# Redesigning a nanobody against phenol hydroxylase P2 protein

The starting design was a 117-residue nanobody, modelled against bacterial phenol hydroxylase P2 protein with its CDR loops and part of its framework resting on the target's strands and a helix.

Target sequence: MADVSKVFLALQAVEESKAVVAAIEKDNPATVIEYDAAMVKITTPGRLTIHAQTVSDLIGREWDTQELQIILITLSGNVDEDYDHFTLFWD

Starting nanobody: QVQLQESGGGLVQAGGSLRLSCKASGITVSDYFMTWYRQAPGKERELVALINIDGVTWTVDSVKGRFTISRDNVQNTVYLEMNNLKPEDTAVYYCNAKDEETFEEYWGQGTQVTVSS

Predicted starting complex, target first:
């Protein structure tokens, strides 16, 4: 694989996902977002990080990365996760 | 015709183990996003574990370290190995496949897992 292999995240196309998608765009400038009827496809070169604080700021309440499981469809990449961040990456 | 058939559920005491199987026909499991979901009585269906086309796996925090998803491409089957089962794991477990390009989604009929204390 090339050094800039892309990581991939698919989320349900539901209201609950909007703040998470917005947070991803804010914190991951190289992200490509593609919508279809059922899902939001998110592709980022090398590394994608969801910062729980950015999501929390957008929705006006505390959000932690465990809530991701409610909207998650699938992913590609190695996962590094904790309560405050969720990161997909290739080495 | 695409079919997903779950098996391996049953009644088990807390601390026990089960292995669920999802045998597929009409699709090749390595070409699809394969996911296990569960639904407890009176609750919403929730994601448990996934394995993607590249073979990367992920499990939700509540089952991390206890459940393992795997895939056997020769048998065209996805497994959920469940260890150290807890009463909270009691649910109907569903296998799900989603086509990456067409977004067609397929569900199995489910298999009941009951964990007694």
């Amino acid at each position: 694989m090339a050094d800039v292999s892309k990581v991939f995240l698919a989320l349900q196309a539901v209201e609950e996902s909007k703040a998470v998608v917005a947070a991803i765009e804010k914190d991951n400038p190289a992200t490509v977002i593609e919508y279809d009827a059922a899902m939001v496809k998110i592709t980022t070169p090398g590394r994608l990080t969801i910062h729980a604080q950015t999501v929390s700021d957008l929705i006006g309440r505390e959000w932690d990365t465990q809530e991701l499981q409610i909207i998650l469809i699938t992913l590609s990449g190695n996962v590094d996760e904790d309560y405050d961040h969720f990161t997909l990456f290739w080495d | 015709q695409v079919q997903l058939q779950e098996s391996g559920g049953g009644l088990v005491q807390a601390g026990g183990s089960l292995r669920l199987s999802c045998k597929a026909s009409g699709i090749t499991v390595s070409d699809y996003f394969m996911t296990w979901y569960r639904q407890a009585p009176g609750k919403e269906r929730e994601l448990v574990a996934l394995i993607n086309i590249d073979g990367v796996t992920w499990t939700v925090d509540s089952v991390k370290g206890r459940f393992t998803i795997s895939r056997d491409n020769v048998q065209n089957t996805v497994y959920l190995e469940m260890n150290n089962l807890k009463p909270e794991d009691t649910a109907v477990y569903y296998c799900n496949a989603k086509d990456e390009e067409t977004f067609e989604e397929y569900w199995g009929q489910g298999t009941q897992v009951t964990v007694s204390s």

Numbering runs sequentially along each chain, with no antibody scheme. All structures and binding outcomes here were computed, not measured, and reflect how a structure prediction model judged the interface.

The nanobody's Phe33, Leu50, Asn52 and Val56 lined the target's stretch from Thr74 to Gly77, with Trp58 in a largely hydrophobic patch alongside. In CDR3, Lys98 met the target's Ile73, and Phe103 met its Met39 and Lys41. Framework residues reached the target's Gln66, Gln69, Leu72 and Glu81. Each round altered the best design so far, called the baseline, and substitutions always refer to the nanobody.

Round 1. Benchmarked against the baseline, the Asn52→Asp variant ranked far lower for predicted binding. In CDR2, Asn52 had hydrogen-bonded to the target's Leu75 backbone and touched its Ser76. The variant could not be placed reliably. Aspartate adds a charge and lacks the amide's hydrogen-bond donor, which may suit that backbone poorly.

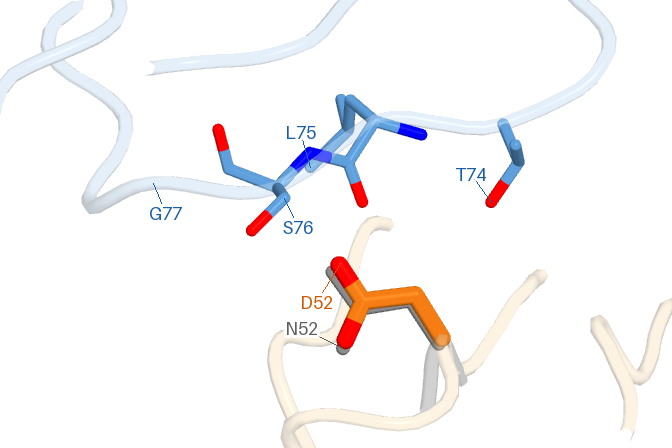
Asn52→Asp overlaid on the baseline pose near the target's Leu75 and Ser76, with the old side chain gray, the new one orange and target residues blue. These views use one predicted model apiece and draw its polar contacts as dashes; a bond that most other predictions lack is treated as absent in the text.

Round 2. The Phe33→Trp + Asn52→Gln variant may well bind far less tightly than the baseline, the model suggested. Phe33, in CDR1, had rested against the target's Phe8 and Thr74, while Asn52 held the Leu75 backbone. Both side chains grew and no dependable pose emerged, so neither could be singled out.

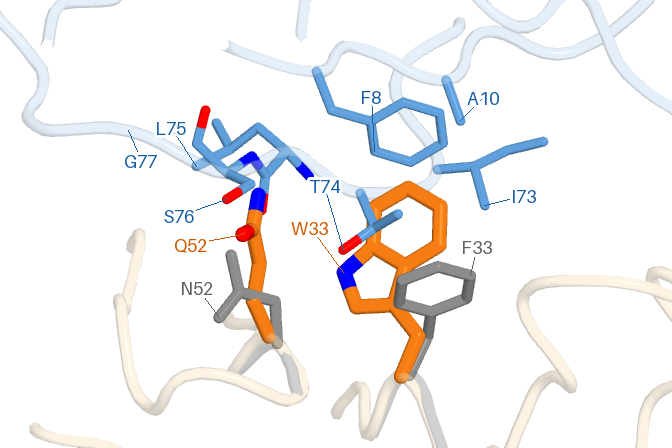
Phe33→Trp + Asn52→Gln overlaid on the baseline pose near the target's Phe8, Thr74 and Leu75.

Round 3. The predicted binding outcome for Asp54→Leu, relative to the baseline, was a large loss. Asp54, in CDR2, had only grazed the target's Ser76 and Trp90, yet the variant's placement became uncertain. Such light contacts explain little, though this spot may need a polar side chain.

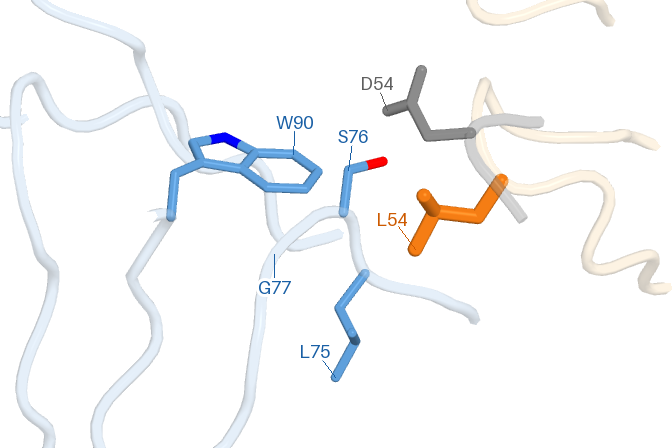
Asp54→Leu beside the target's Ser76 and Trp90.

Round 4. The Leu50→Arg + Lys98→Leu variant probably binds much less strongly, by the model's estimate. Leu50, in CDR2, had lain against the target's Thr74 and Leu75, and Lys98 against its Ile73. No convincing complex formed. Burying arginine's charge could be costly, but the pairing left the cause open.

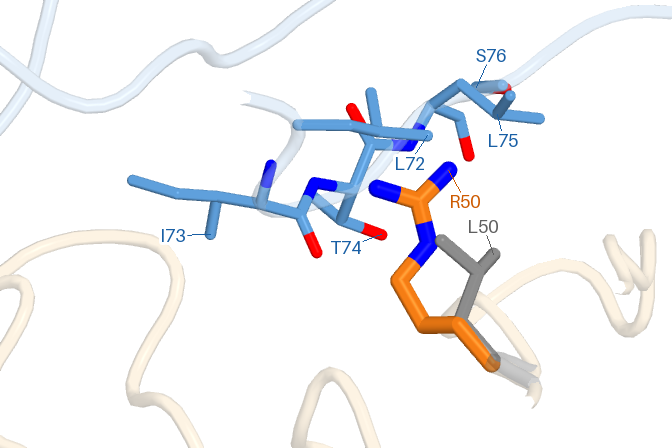
Leu50→Arg overlaid on the baseline pose near the target's Thr74 and Leu75.

Round 5. The short version for Asp54→Glu was likely better binding, as modelled. Where aspartate had brushed the target's Ser76 and Trp90, glutamate settled against Trp90. Its extra methylene plausibly supplied reach while keeping the tip polar. Glu54 joined the baseline.

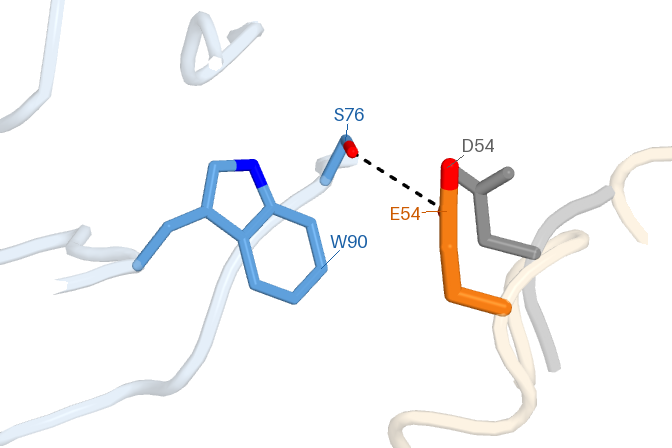
Asp54→Glu beside the target's Ser76 and Trp90.

Round 6. Think of Val56→Leu as a major downgrade to predicted binding. Val56, in CDR2, had nestled against the target's Gly77 and Trp90, and the leucine variant found no trustworthy pose. Both residues are hydrophobic, so size or shape probably mattered.

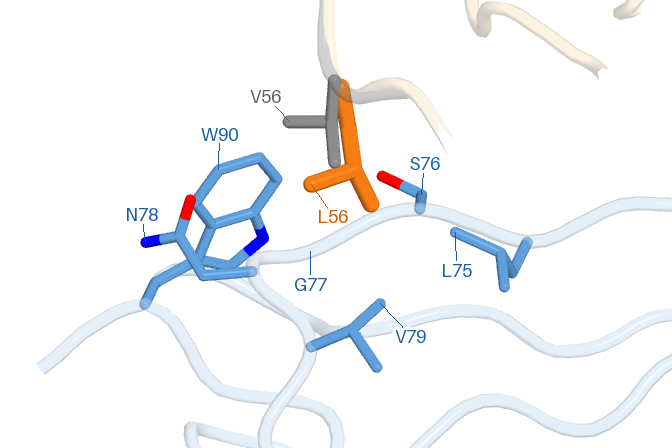
Val56→Leu overlaid on the baseline pose near the target's Gly77 and Trp90.

Round 7. Compared with the baseline, Asn52→Gln ranked far lower for computed binding. Asparagine had still been bonded to the target's Leu75 backbone, whereas the glutamine variant's position was unresolved. In these surroundings, a longer side chain may have carried the amide past its partner.

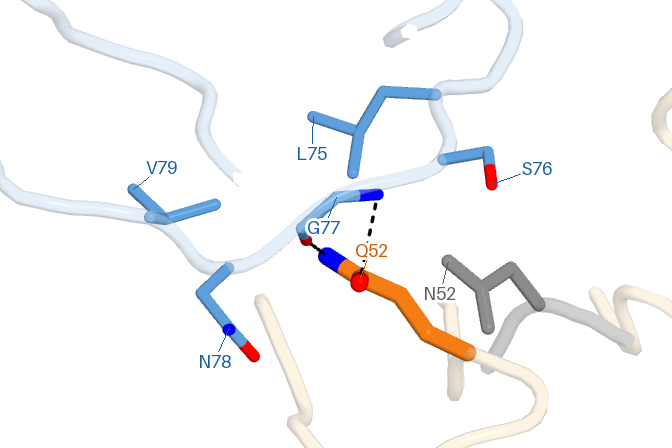
Asn52→Gln beside the target's Leu75, Ser76 and Gly77.

Round 8. Taken alone, Phe103→Tyr may well give much weaker modelled binding than the baseline. The CDR3 phenylalanine had fitted among the target's Phe8, Ala10, Met39, Lys41, Ile73 and Thr74. Tyrosine left the model unsure of the complex, perhaps because this mostly nonpolar site could not accommodate a hydroxyl.

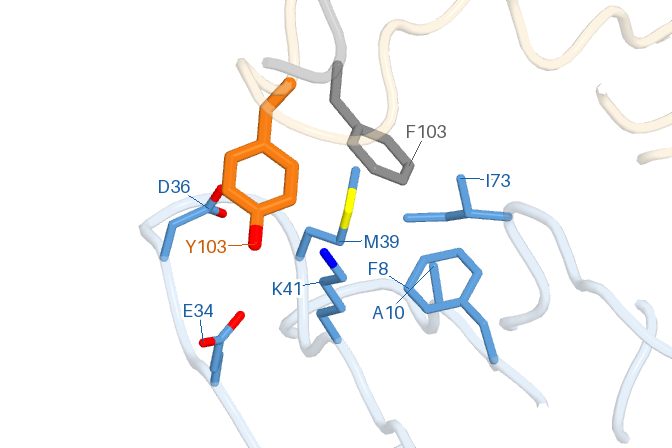
Phe103→Tyr among the target's Phe8, Ala10, Met39, Lys41 and Ile73.

Round 9. For Asn52→Gln + Lys98→Leu, the predicted binding outcome against the baseline was a gain. Gln52 lay along the target's Leu75 and Ser76, and its hydrogen bond went to the Gly77 backbone in place of Leu75. Leu98 touched the target's Thr74, where lysine had touched Ile73. Elsewhere, the nanobody's Phe33 gained contact with Ser76, its Leu50 left Leu72, its Trp58 left Gln69 and Leu75, and its Asp61 neared the like-charged Glu81. Since Gln52 alone had fared badly on this same baseline, Leu98 apparently made it workable, perhaps by shifting the fit. Both were carried forward.

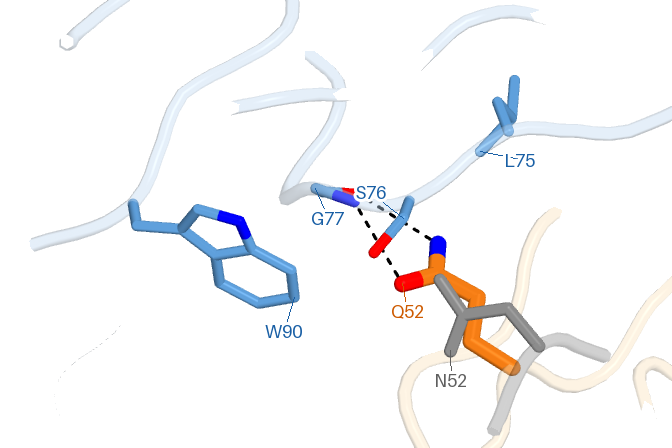
Asn52→Gln beside the target's Leu75, Ser76, Gly77 and Trp90.

Round 10. The Glu54→Val variant probably binds far less strongly, according to the prediction. Glutamate had leaned on the target's Trp90, and with valine no reliable arrangement appeared. Valine is short and, like the leucine tried earlier, lacks a polar tip.

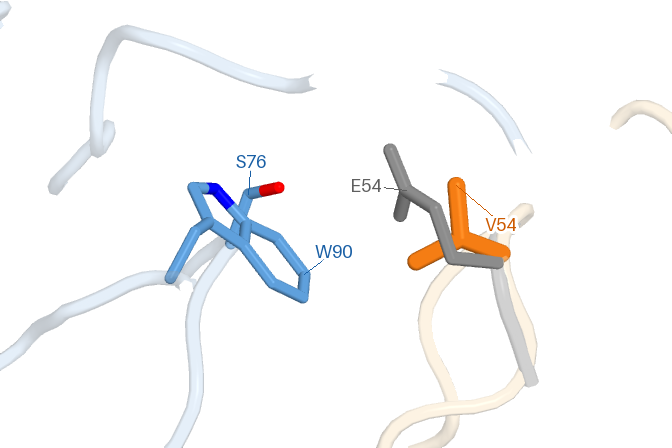
Glu54→Val overlaid on the baseline pose near the target's Ser76 and Trp90.

Round 11. In short, Trp58→Lys likely meant much worse binding in the model. This CDR2 tryptophan had covered the target's Leu72, Val79, Glu81 and Phe86 and hydrogen-bonded to Glu81. The variant could not be docked with confidence. Lysine might pair with Glu81, but presumably could not replace the broad ring surface.

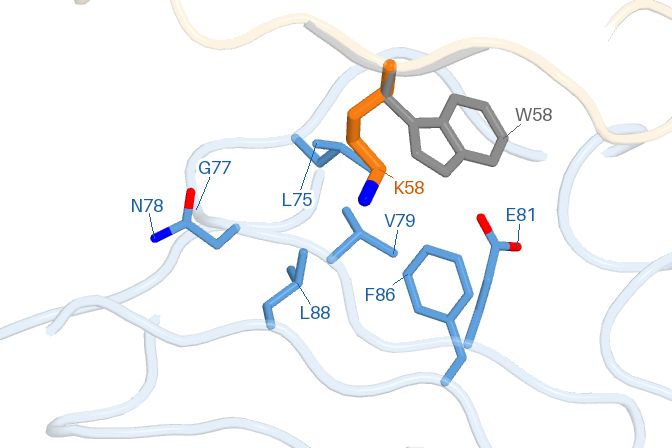
Trp58→Lys overlaid on the baseline pose near the target's Val79, Glu81 and Phe86.

Round 12. Think of Glu54→Gly as a steep downgrade to expected binding. It removed the side chain that met the target's Trp90, and the pose became doubtful. Glycine may also have loosened the loop.

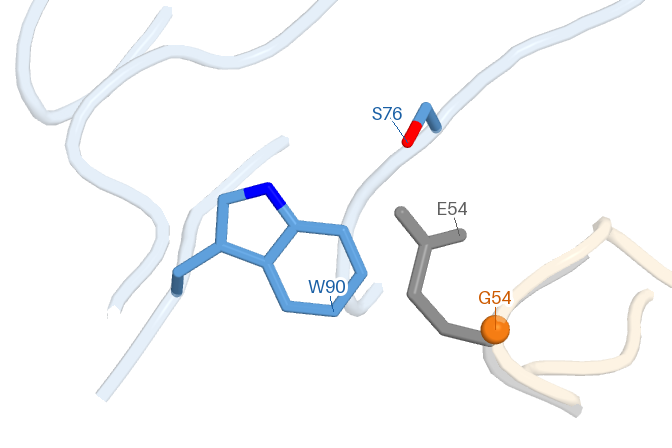
Glu54→Gly overlaid on the baseline pose near the target's Ser76 and Trp90.

Round 13. Set against the baseline, Leu50→Met ranked far lower for predicted binding. Leucine had touched the target's Leu75, while methionine reached Leu72 and Thr74 as well. The wider contact does not explain the drop, though leucine's branched, less flexible shape may fit better.

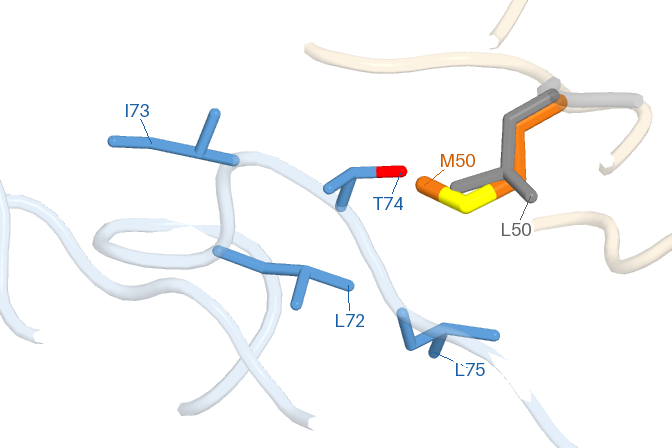
Leu50→Met beside the target's Leu72, Thr74 and Leu75.

Round 14. Together, Phe33→Tyr + Phe103→Ser may well leave modelled binding much weaker than the baseline's. Phe33 had met the target's Thr74 and Ser76, and Phe103 its Phe8, Met39 and Lys41. The variant had no credible pose. Losing the ring at 103 is a plausible cause, but the effects were not separated.

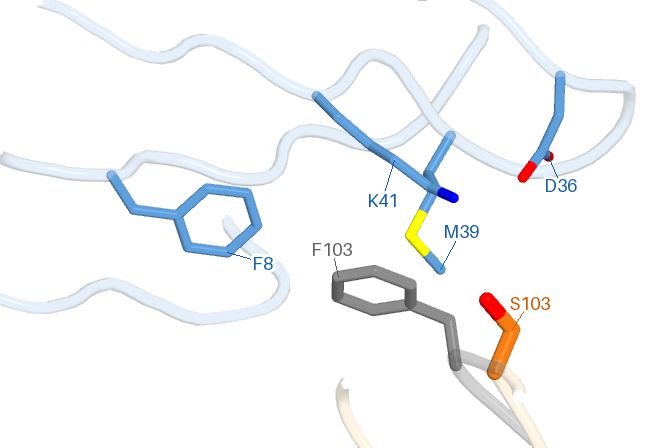
Phe103→Ser overlaid on the baseline pose near the target's Phe8, Met39 and Lys41.

Round 15. The computed binding outcome for Leu50→Ser, relative to the baseline, was a heavy loss. Serine gave up leucine's contact with the target's Leu75 and only skimmed Thr74. The nanobody's Gln52 and Trp58 picked up contacts around Leu75, but its Asp61 left the target's Gln66 and its Phe103 left Phe8. A small polar residue probably underfilled the site.

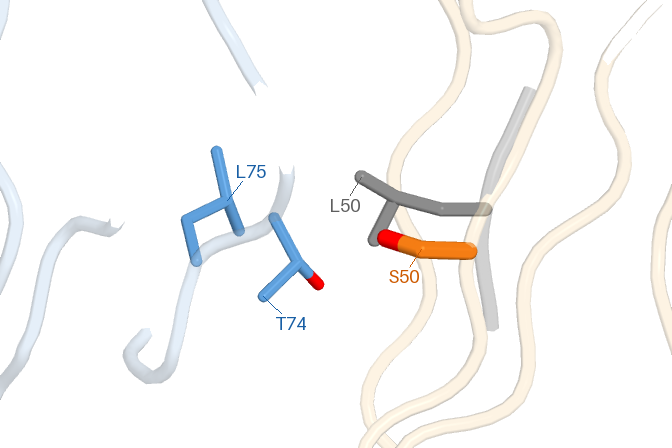
Leu50→Ser beside the target's Thr74 and Leu75.

Round 16. The Phe33→Trp variant probably binds more strongly, going by the model. Phenylalanine had touched the target's Thr74 and Ser76. Tryptophan lay against Phe8 and Thr74 and hydrogen-bonded to Ser76 and the Leu75 backbone, so its larger ring and polar nitrogen seem to have suited this strand. Trp33 and Gln52 had fared badly together in round 2, but Glu54 and Leu98 were now present. Trp33 entered the baseline.

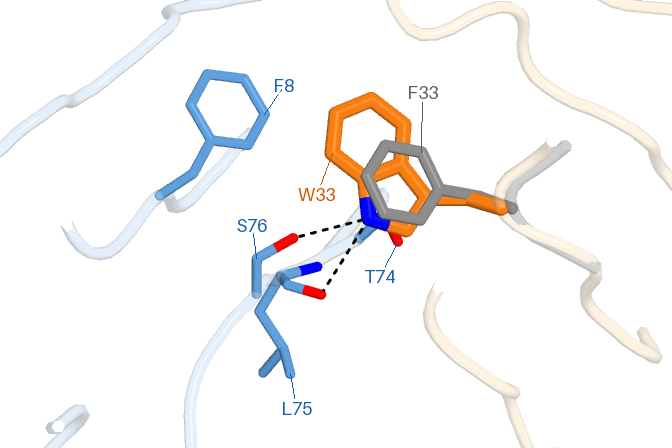
Phe33→Trp beside the target's Phe8, Thr74, Leu75 and Ser76.

Round 17. The short version for Glu54→Gln was likely little change in predicted binding. Glutamine kept the contact with the target's Trp90 and also reached its Ala2. This suggests that length and polarity mattered more than charge. The baseline retained glutamate.

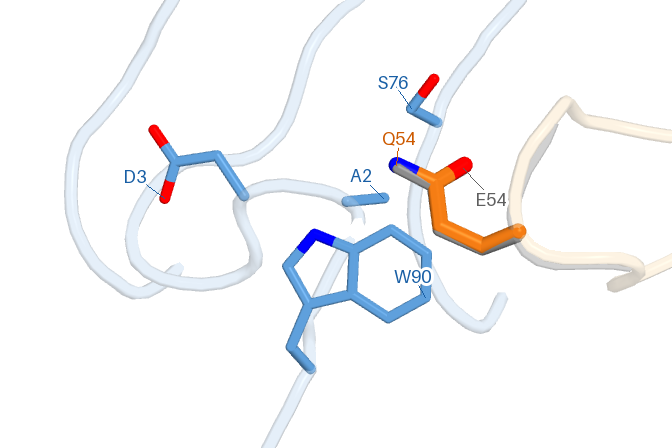
Glu54→Gln beside the target's Ala2 and Trp90.

Round 18. Think of Glu105→Gln as roughly neutral for expected binding. Neither residue at this CDR3 position made lasting contact with the target, which probably explains why removing the charge mattered little. Glu105 stayed.

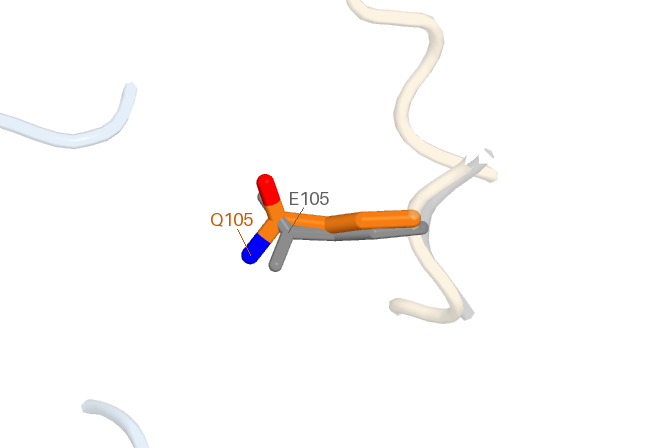
Glu105→Gln, with no target residue close enough to be drawn.

Round 19. Benchmarked against the baseline, Val56→Thr ranked far lower for modelled binding. Valine had pressed against the target's Trp90, while threonine only brushed Gly77, Asn78 and Trp90. Threonine has nearly valine's shape, so, together with the leucine result, this suggests the site needs both compactness and a nonpolar surface.

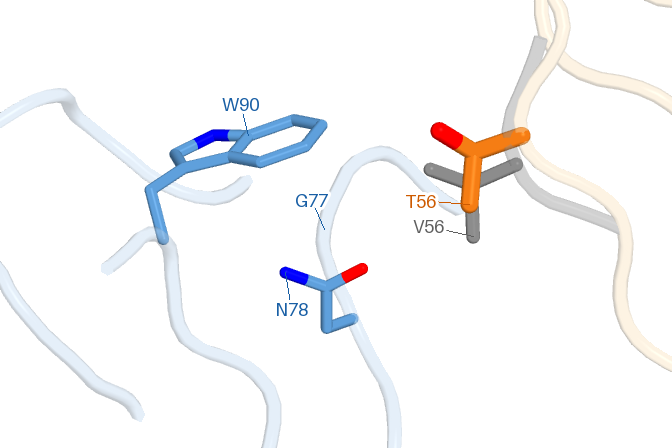
Val56→Thr beside the target's Gly77, Asn78 and Trp90.

The best design overall came from round 16 and carried Phe33→Trp + Asn52→Gln + Asp54→Glu + Lys98→Leu. Its predicted binding was far better than the starting design's, and its interface was modelled with confidence.

Final nanobody: QVQLQESGGGLVQAGGSLRLSCKASGITVSDYWMTWYRQAPGKERELVALIQIEGVTWTVDSVKGRFTISRDNVQNTVYLEMNNLKPEDTAVYYCNALDEETFEEYWGQGTQVTVSS

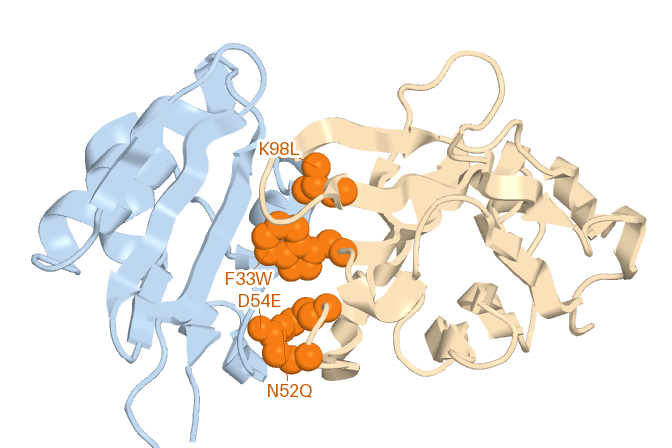
The final complex, with the target pale blue, the nanobody pale orange and side chains that differ from the start shown as orange spheres.

Along the target's Thr74 to Gly77, the predictions favor a binder that combines nonpolar cover with hydrogen bonds to the backbone. The nanobody's Leu50 and Leu98 supplied cover, Gln52 bonded to the target's Gly77, and Trp33 did both jobs. These choices depended on context: Gln52 was favored only alongside Leu98, and Trp33 only once the other three substitutions were in place.

On either side, the predictions favor the existing aromatics, with the nanobody's Trp58 over the target's Leu72, Val79 and Phe86, and its Phe103 against Phe8, Met39 and Lys41. Beside the target's Trp90, they favor a long polar residue, glutamate or glutamine, at nanobody position 54 and a compact valine at 56. The framework contacts, including Lys64's salt bridge to the target's Glu81, persisted but were never tested.

The predictions argue against hydrophobic residues or glycine at 54, aspartate at 52, lysine at 58, and even close substitutes for Leu50, Val56 or Phe103.